The target is human dual specificity protein phosphatase 18.

Target sequence: MTAPSCAFPVQFRQPSVSGLSQITKSLYISNGVAANNKLMLSSNQITMVINVSVEVVNTLYEDIQYMQVPVADSPNSRLCDFFDPIADHIHSVEMKQGRTLLHCAAGVSRSAALCLAYLMKYHAMSLLDAHTWTKSCRPIIRPNSGFWEQLIHYEFQLFGKNTVHMVSSPVGMIPDIYEKEVRLMIPL

Starting nanobody, numbered sequentially along the chain: EVQLVESGGGLVQPGGSLRLSCAASGFDFDDYVMSWVRQAPGKGLEWVATISANGSLTDYVDSVKGRFTISRDNAKKSLYLQMNSLRAEDTAVYYCARLSYFSDEFGYRGQGTLVTVSS

Modelled complex:
Amino acid sequence: MTAPSCAFPVQFRQPSVSGLSQITKSLYISNGVAANNKLMLSSNQITMVINVSVEVVNTLYEDIQYMQVPVADSPNSRLCDFFDPIADHIHSVEMKQGRTLLHCAAGVSRSAALCLAYLMKYHAMSLLDAHTWTKSCRPIIRPNSGFWEQLIHYEFQLFGKNTVHMVSSPVGMIPDIYEKEVRLMIPL
Amino acid sequence: EVQLVESGGGLVQPGGSLRLSCAASGFDFDDYVMSWVRQAPGKGLEWVATISANGSLTDYVDSVKGRFTISRDNAKKSLYLQMNSLRAEDTAVYYCARLSYFSDEFGYRGQGTLVTVSS
Repeated sequence: MTAPSCAFPVQFRQPSVSGLSQITKSLYISNGVAANNKLMLSSNQITMVINVSVEVVNTLYEDIQYMQVPVADSPNSRLCDFFDPIADHIHSVEMKQGRTLLHCAAGVSRSAALCLAYLMKYHAMSLLDAHTWTKSCRPIIRPNSGFWEQLIHYEFQLFGKNTVHMVSSPVGMIPDIYEKEVRLMIPL
Repeated sequence: EVQLVESGGGLVQPGGSLRLSCAASGFDFDDYVMSWVRQAPGKGLEWVATISANGSLTDYVDSVKGRFTISRDNAKKSLYLQMNSLRAEDTAVYYCARLSYFSDEFGYRGQGTLVTVSS
């Protein structure tokens, strides 16, 4: 915590009222409900929907392409097998002047993790940079611990260094950037 | 110790320009997303602009889009705000802010630099 006279609330931006969170000019994240809302898709000119879940069923709308990454929100799920192909596809859609929506059920973990991988690969952002940026756009993101481990490994593969590290805590292994939050939840 | 020092404020006529600077020390500036926020007299804090740590992404509040440009120089550990076509409503104390990676944690800011836009 900064000194009281220098403290700012971290969340200055207004929450999105559309239900879709815009991360880049061509990339959005949402939950499954918003992803099935035709008006939200059309008003944001979405041309590609990537469903990062096993449980959400998409309503298929005309003029939108659909793809599924059938992964559960579990630390044991191998989301990393999809980092490169999904990041490449998001980039390809942007190059064709399209717009991609990444979603899962809640828009918190699976879709967020793939978004971070894309930002690292195609925007050369560190994992810390990508996470801080994405969290500023969608404050509710929180990839699960296994996805954090997979993202940390991916960062090293891309850049040969890491900006986020897993640390031990009373609730298990967590990324170091969440250590202060977990500490505040521990009984005195 | 994290330090953020804003400079470049002053009195300027409507339609004029100013360039704000923020010198950072006490942390690895290159790793952090940075923002400009402002506080007009008698009002709350307003977000102005945000830039990713490597500078590849920027975003602005609607009222300043096309007029303001956020930038950074990681070699000099500095953040900038180029303000063009200034209006009276841009009058505020401008703060350089380091964003936290938690949604519910306060970030760090400096003491601010005053911008007054007046005839």

All structures and effects on binding here are computed, not measured, and reflect a model's judgment of the interface.

Replacing the binder's Val33 with Ile, in CDR1, is predicted to be very harmful to binding. Either side chain rests against the target's helical Thr132 and Trp133, but with Ile the binder's Trp47, Thr50 and Asn54 lose their packing on target Arg13, Trp133 and Met125, respectively. The extra methylene may wedge a snug patch apart. The starting design remains the incumbent.

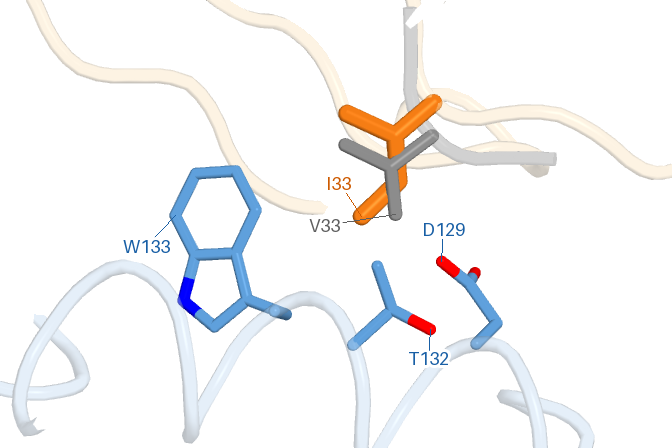
Val33 to Ile, with the old side chain gray, the new one orange, and target Asp129, Thr132 and Trp133 blue. Throughout, dashed lines are the polar contacts of just the one model drawn; some don't hold up in repeat predictions, and the text doesn't count them.

Gly107 to Asp, in CDR3, renders the nanobody a slightly more potent binder in the prediction. Gly makes a backbone hydrogen bond with target Phe8, whereas Asp only brushes Ser5, Cys6 and Ala7. The benefit may be indirect, since binder Leu45 now reaches target Val10, and binder Leu99 and Tyr101 reach target Thr132. Asp107 is carried forward.

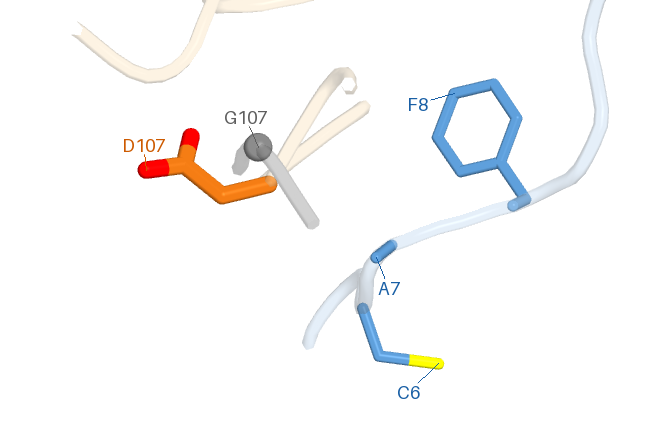
Gly107 to Asp beside target Cys6, Ala7 and Phe8.

The Phe106 to Tyr variant is expected to keep roughly the incumbent's affinity. This CDR3 ring lies against Phe8, Val10 and Phe12 in the target's N-terminal loop, and Tyr holds on to Phe8 and Val10. The pose shifts, with gains and losses elsewhere that seem to cancel. Phe106 stays.

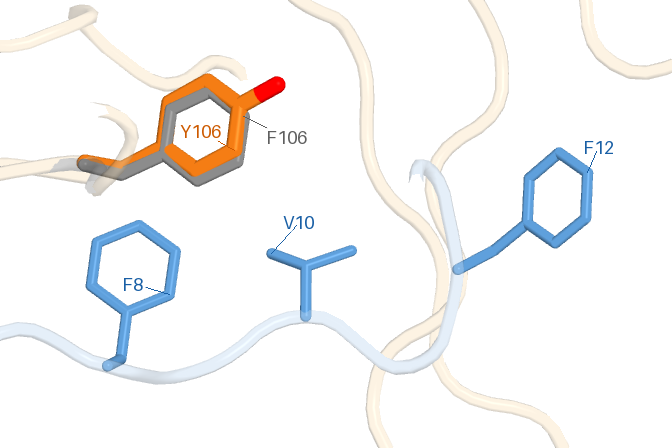
Phe106 to Tyr among target Phe8, Val10 and Phe12.

If we introduce Tyr101 to Leu in CDR3, we see slightly tighter predicted binding. Tyr touches target Leu128, Thr132 and Ile177 and makes a backbone hydrogen bond to His131. Leu keeps only Leu128, which binder Asp31 now also meets. Two leucines make a reasonable hydrophobic pair, though the contacts do not clearly explain the gain. This design becomes the incumbent.

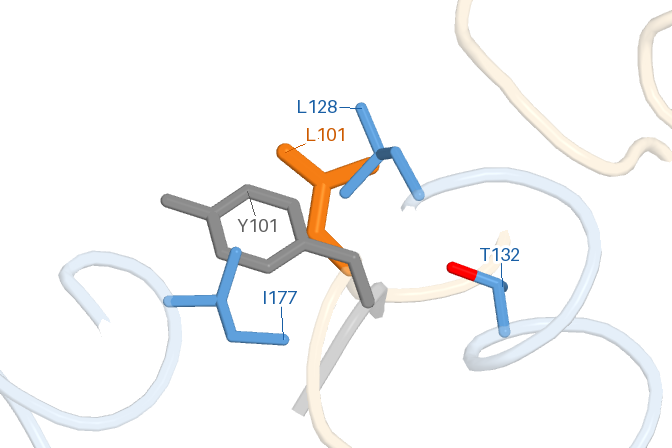
Tyr101 to Leu with target Leu128, Thr132 and Ile177.

The Phe106 to Trp replacement severely compromises predicted affinity. Phe nestles among target Phe8, Val10 and Phe12, but the Trp design cannot be placed reliably, leaving no new contacts to read. The indole may simply be too bulky for this site, and it is dropped.

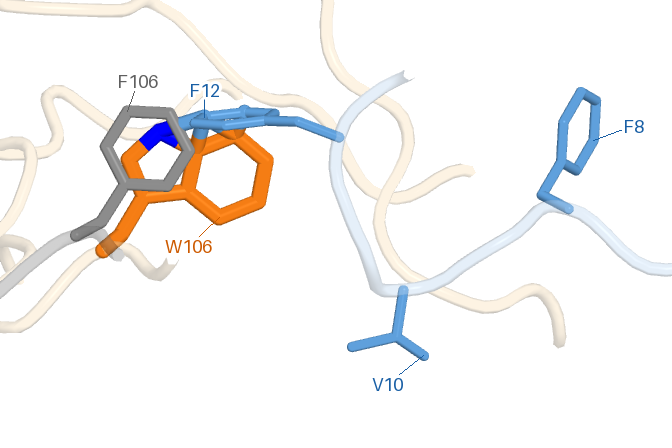
Phe106 to Trp with target Phe8, Val10 and Phe12.

For Leu101 to His together with Phe106 to Tyr, the computed change in binding is essentially none. His keeps the contact with target Leu128, while Tyr, in a shifted pose, retains only Phe12 of the target's hydrophobic loop. In the binder's framework, Val37 takes over from Trp47 against Phe12, perhaps compensating. Neither replacement is kept.

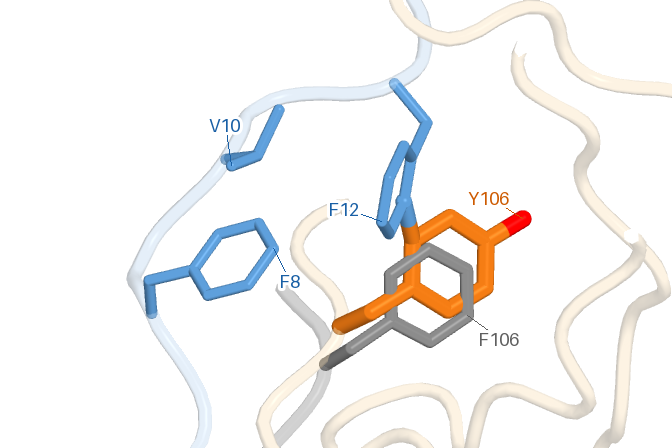
Phe106 to Tyr near target Phe8, Val10 and Phe12.

For binding to the target, Ser100 to Asp in CDR3 is predicted to be inconsequential. Ser grazes target Thr132, and Asp grazes Thr132 and Lys180 without forming a salt bridge. An opposite charge nearby apparently offers little when the groups hardly meet. The incumbent stands.

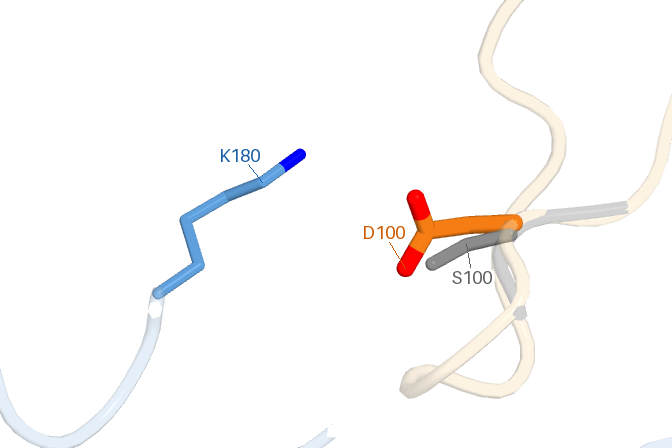
Ser100 to Asp with target Lys180.

Asp107 to Val makes the binder less potent in the model. Where Asp skims target Ser5 and Cys6, Val presses against Phe8 and Val10. That looks like a good hydrophobic match, but binder Leu45, Ser52 and Leu101 let go of target Val10, Trp133 and Leu128, respectively. The local gain may come at the expense of the wider fit, and Asp107 is retained.

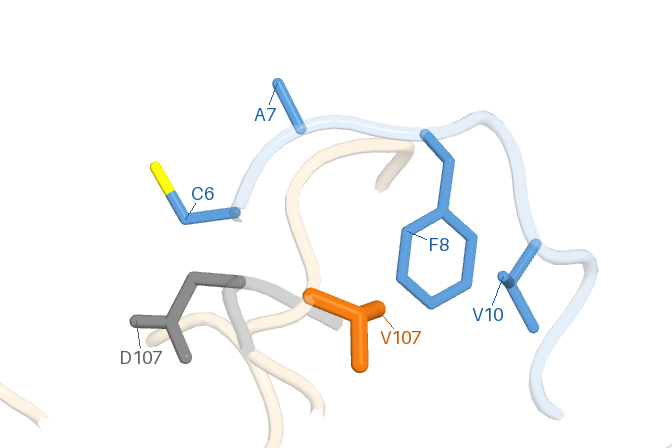
Asp107 to Val beside target Cys6, Ala7, Phe8 and Val10.

The Phe102 to Asn variant, in CDR3, is expected to lose affinity. Phe lightly touches target Lys135, Ile177, Tyr178 and Glu181, while Asn settles against Ile177 and Lys180. Meanwhile binder Asp31 leaves target Leu128, and binder Val33 leaves target Trp133. The ring may help seat the loop despite its light contacts. Phe102 stays.

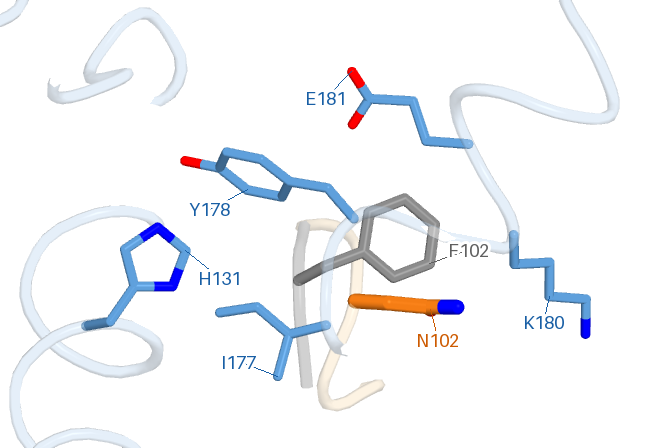
Phe102 to Asn with target Ile177, Tyr178, Lys180 and Glu181.

With Asn54 to Thr in CDR2, what we see is much looser modelled binding. The Asn amide hydrogen-bonds to the backbone of target His123 and Ala124 and lies against Met125. Thr keeps a backbone bond to target Asp129 and adds a side-chain bond there, but seems too short to replace the amide's interactions. The incumbent keeps Asn54.

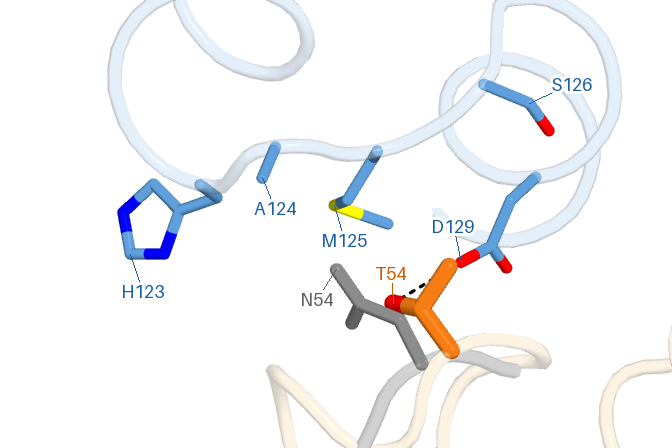
Asn54 to Thr with target His123, Ala124, Met125 and Asp129.

Pairing Leu101 to His with Asp104 to Leu, both in CDR3, slightly boosts predicted affinity. His stays on target Leu128 and adds a backbone hydrogen bond to Thr132. Asp104 touches only target Pro139, whereas Leu also covers Lys135 and Ser136, plausibly using the lysine's nonpolar stem. Neither replacement can take the credit alone, and both enter the incumbent.

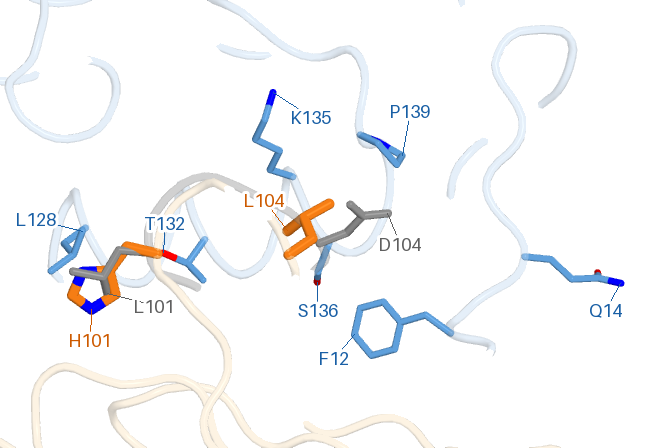
Asp104 to Leu and Leu101 to His with target Leu128, Thr132, Lys135, Ser136 and Pro139.

For Ser103 to Gly with Asp107 to Gly, both in CDR3, the predicted change in binding is negligible. Ser103 has no stable partner, and Gly103 only skirts target Thr132, Lys135 and Ser136. Position 107 remains in faint contact with target Ser5 and Cys6. Neither site acquires a firm hold, and the pair is set aside.

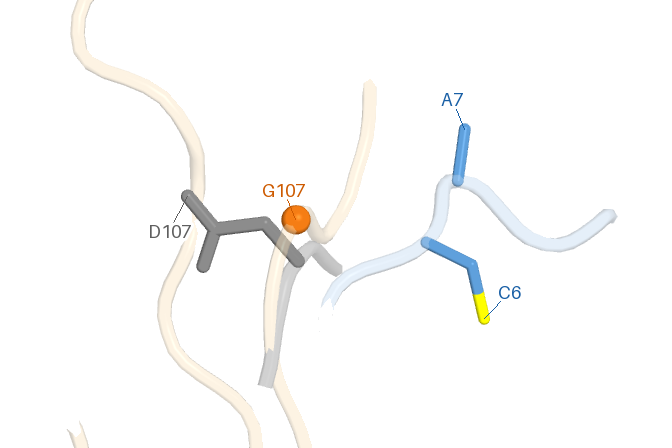
Asp107 to Gly beside target Cys6 and Ala7.

Leu104 to Asp combined with Asp107 to Gly is predicted to be slightly harmful to binding. The pose shifts, and position 104 moves from target Lys135, Ser136 and Pro139 to Glu181 and Leu184, bringing two negative charges close together. Gly107 recovers its backbone bond with target Phe8, but binder His101 loses its bond to target Thr132. Repulsion may contribute, although this design cannot separate the replacements. The incumbent is unchanged.

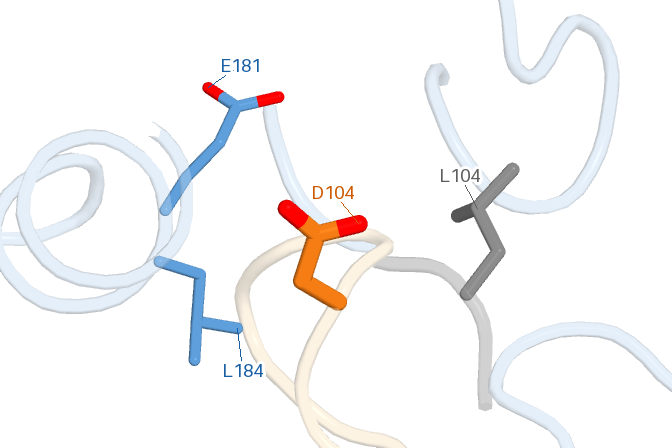
Leu104 to Asp near target Glu181 and Leu184, with the old binder laid onto the new pose.

Ala53 to Asn in CDR2, together with Phe102 to Tyr, renders the binder far less potent by prediction. In the incumbent, Ala53 sits against target Asp129 and bonds to it through the backbone, while Phe102 leans on target Lys135, Tyr178 and Glu181. The new design yields no trustworthy pose, so either larger side chain, or both, could be responsible. Both are discarded.

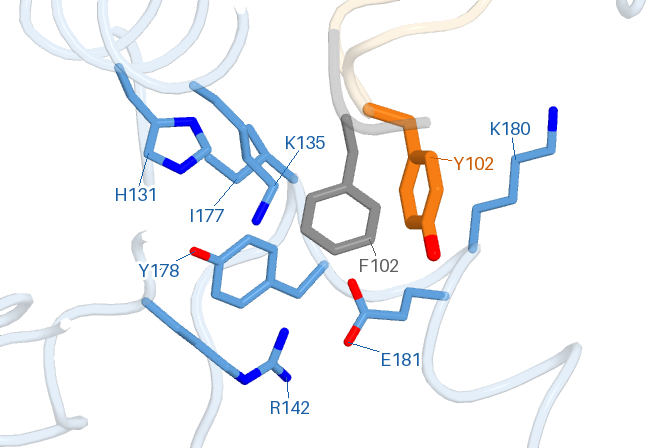
Phe102 to Tyr with target Lys135, Ile177, Tyr178 and Glu181.

The Tyr108 to Ala variant, in CDR3, is expected to match the incumbent's affinity. Tyr rests on target Ser5, while Ala scarcely reaches Cys6. Binder Glu1 and Val2 pick up target Met1, suggesting that the target's tail can rearrange at little cost. Tyr108 is kept.

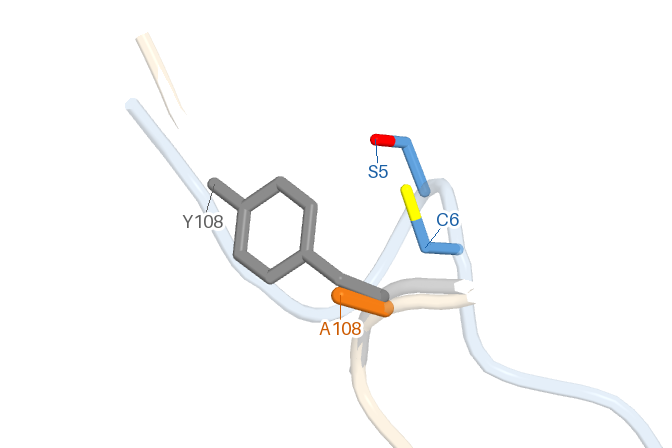
Tyr108 to Ala beside target Ser5 and Cys6.

If we introduce Phe106 to Tyr into the present incumbent, computed binding holds steady. Both rings contact target Phe8 and Val10, and the backbone bond with Phe8 survives. Tyr gives up target Phe12, perhaps offset by new backbone hydrogen bonds from binder Leu45, Glu46 and Trp47 to target Gln11. Phe106 again stays.

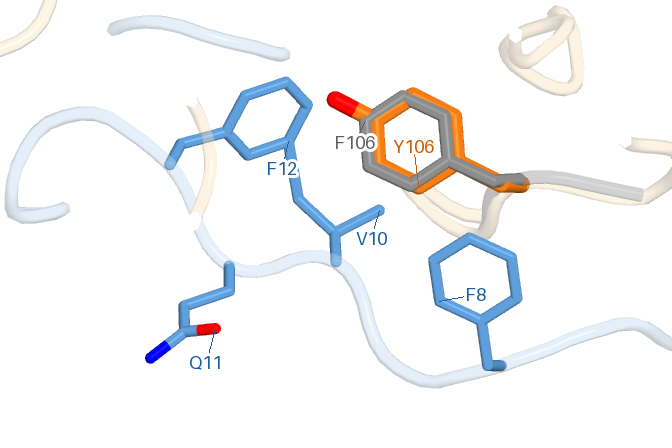
Phe106 to Tyr with target Phe8, Val10, Gln11 and Phe12.

Ser103 to Gly on its own boosts predicted affinity. Ser has no steady contact and Gly merely grazes target Thr132, Lys135 and Ser136, so direct contacts explain little. Glycine's backbone freedom may let CDR3 settle, and binder Leu99 does regain target Thr132. The same replacement brings no gain alongside Asp107 to Gly, which suggests that Asp107 contributes despite its faint contacts. Gly103 is carried forward.

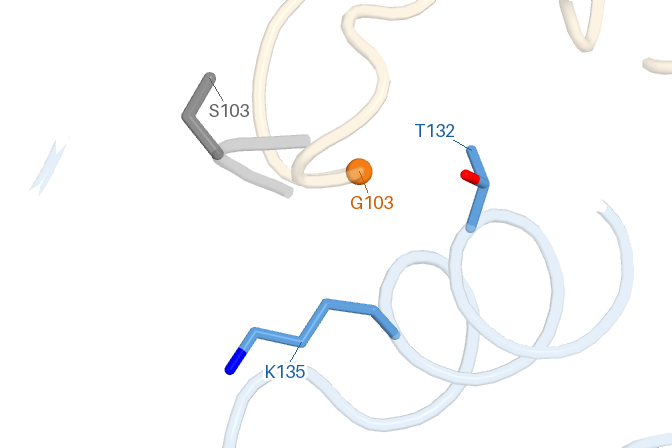
Ser103 to Gly near target Thr132 and Lys135, with the old binder laid onto the new pose.

This design is the best overall. It differs from the start by Tyr101 to His, Ser103 to Gly, Asp104 to Leu and Gly107 to Asp, has a confidently modelled interface, and is predicted to bind far better.

Final sequence: EVQLVESGGGLVQPGGSLRLSCAASGFDFDDYVMSWVRQAPGKGLEWVATISANGSLTDYVDSVKGRFTISRDNAKKSLYLQMNSLRAEDTAVYYCARLSHFGLEFDYRGQGTLVTVSS

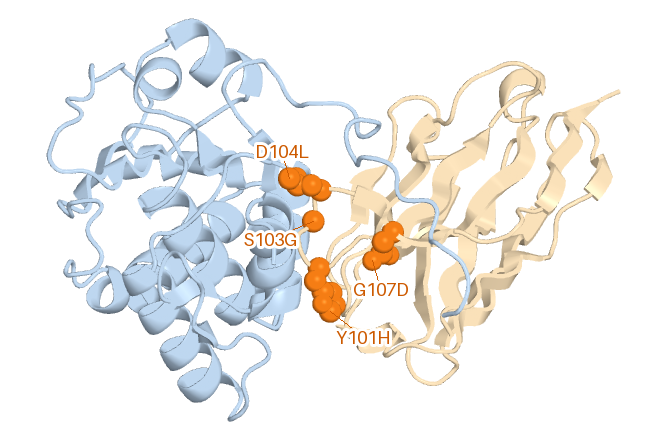
The whole final complex, with the target pale blue, the binder pale orange, and side chains that differ from the start as orange spheres.

The predictions favor a binder that preserves a close fit around the target's Asp129, Thr132 and Trp133. On the binder, that means a compact Val33 and an Asn54 whose amide reaches the backbone of target His123 and Ala124. Binder Thr50, Ser52, Ala53 and Leu57 complete this patch, and Asp59 forms a salt bridge with target Arg13, though none of these is varied alone. The target's hydrophobic N-terminal loop favors a single aromatic ring, Phe or Tyr, at binder position 106, supported by framework Leu45, Trp47 and Arg109.

The predicted gains all lie in CDR3, where the favored arrangement has His101 against target Leu128, Phe retained at 102, a flexible Gly103, a nonpolar Leu104 over target Lys135 and Pro139, and Asp at 107. Binder positions 100 and 108 tolerate the replacements tried. The predictions argue against Ile33, Thr54, Asn102, Trp106, Val107 and the pairing of Asn53 with Tyr102 in the binder and, more tentatively, against placing an acidic side chain beside target Glu181.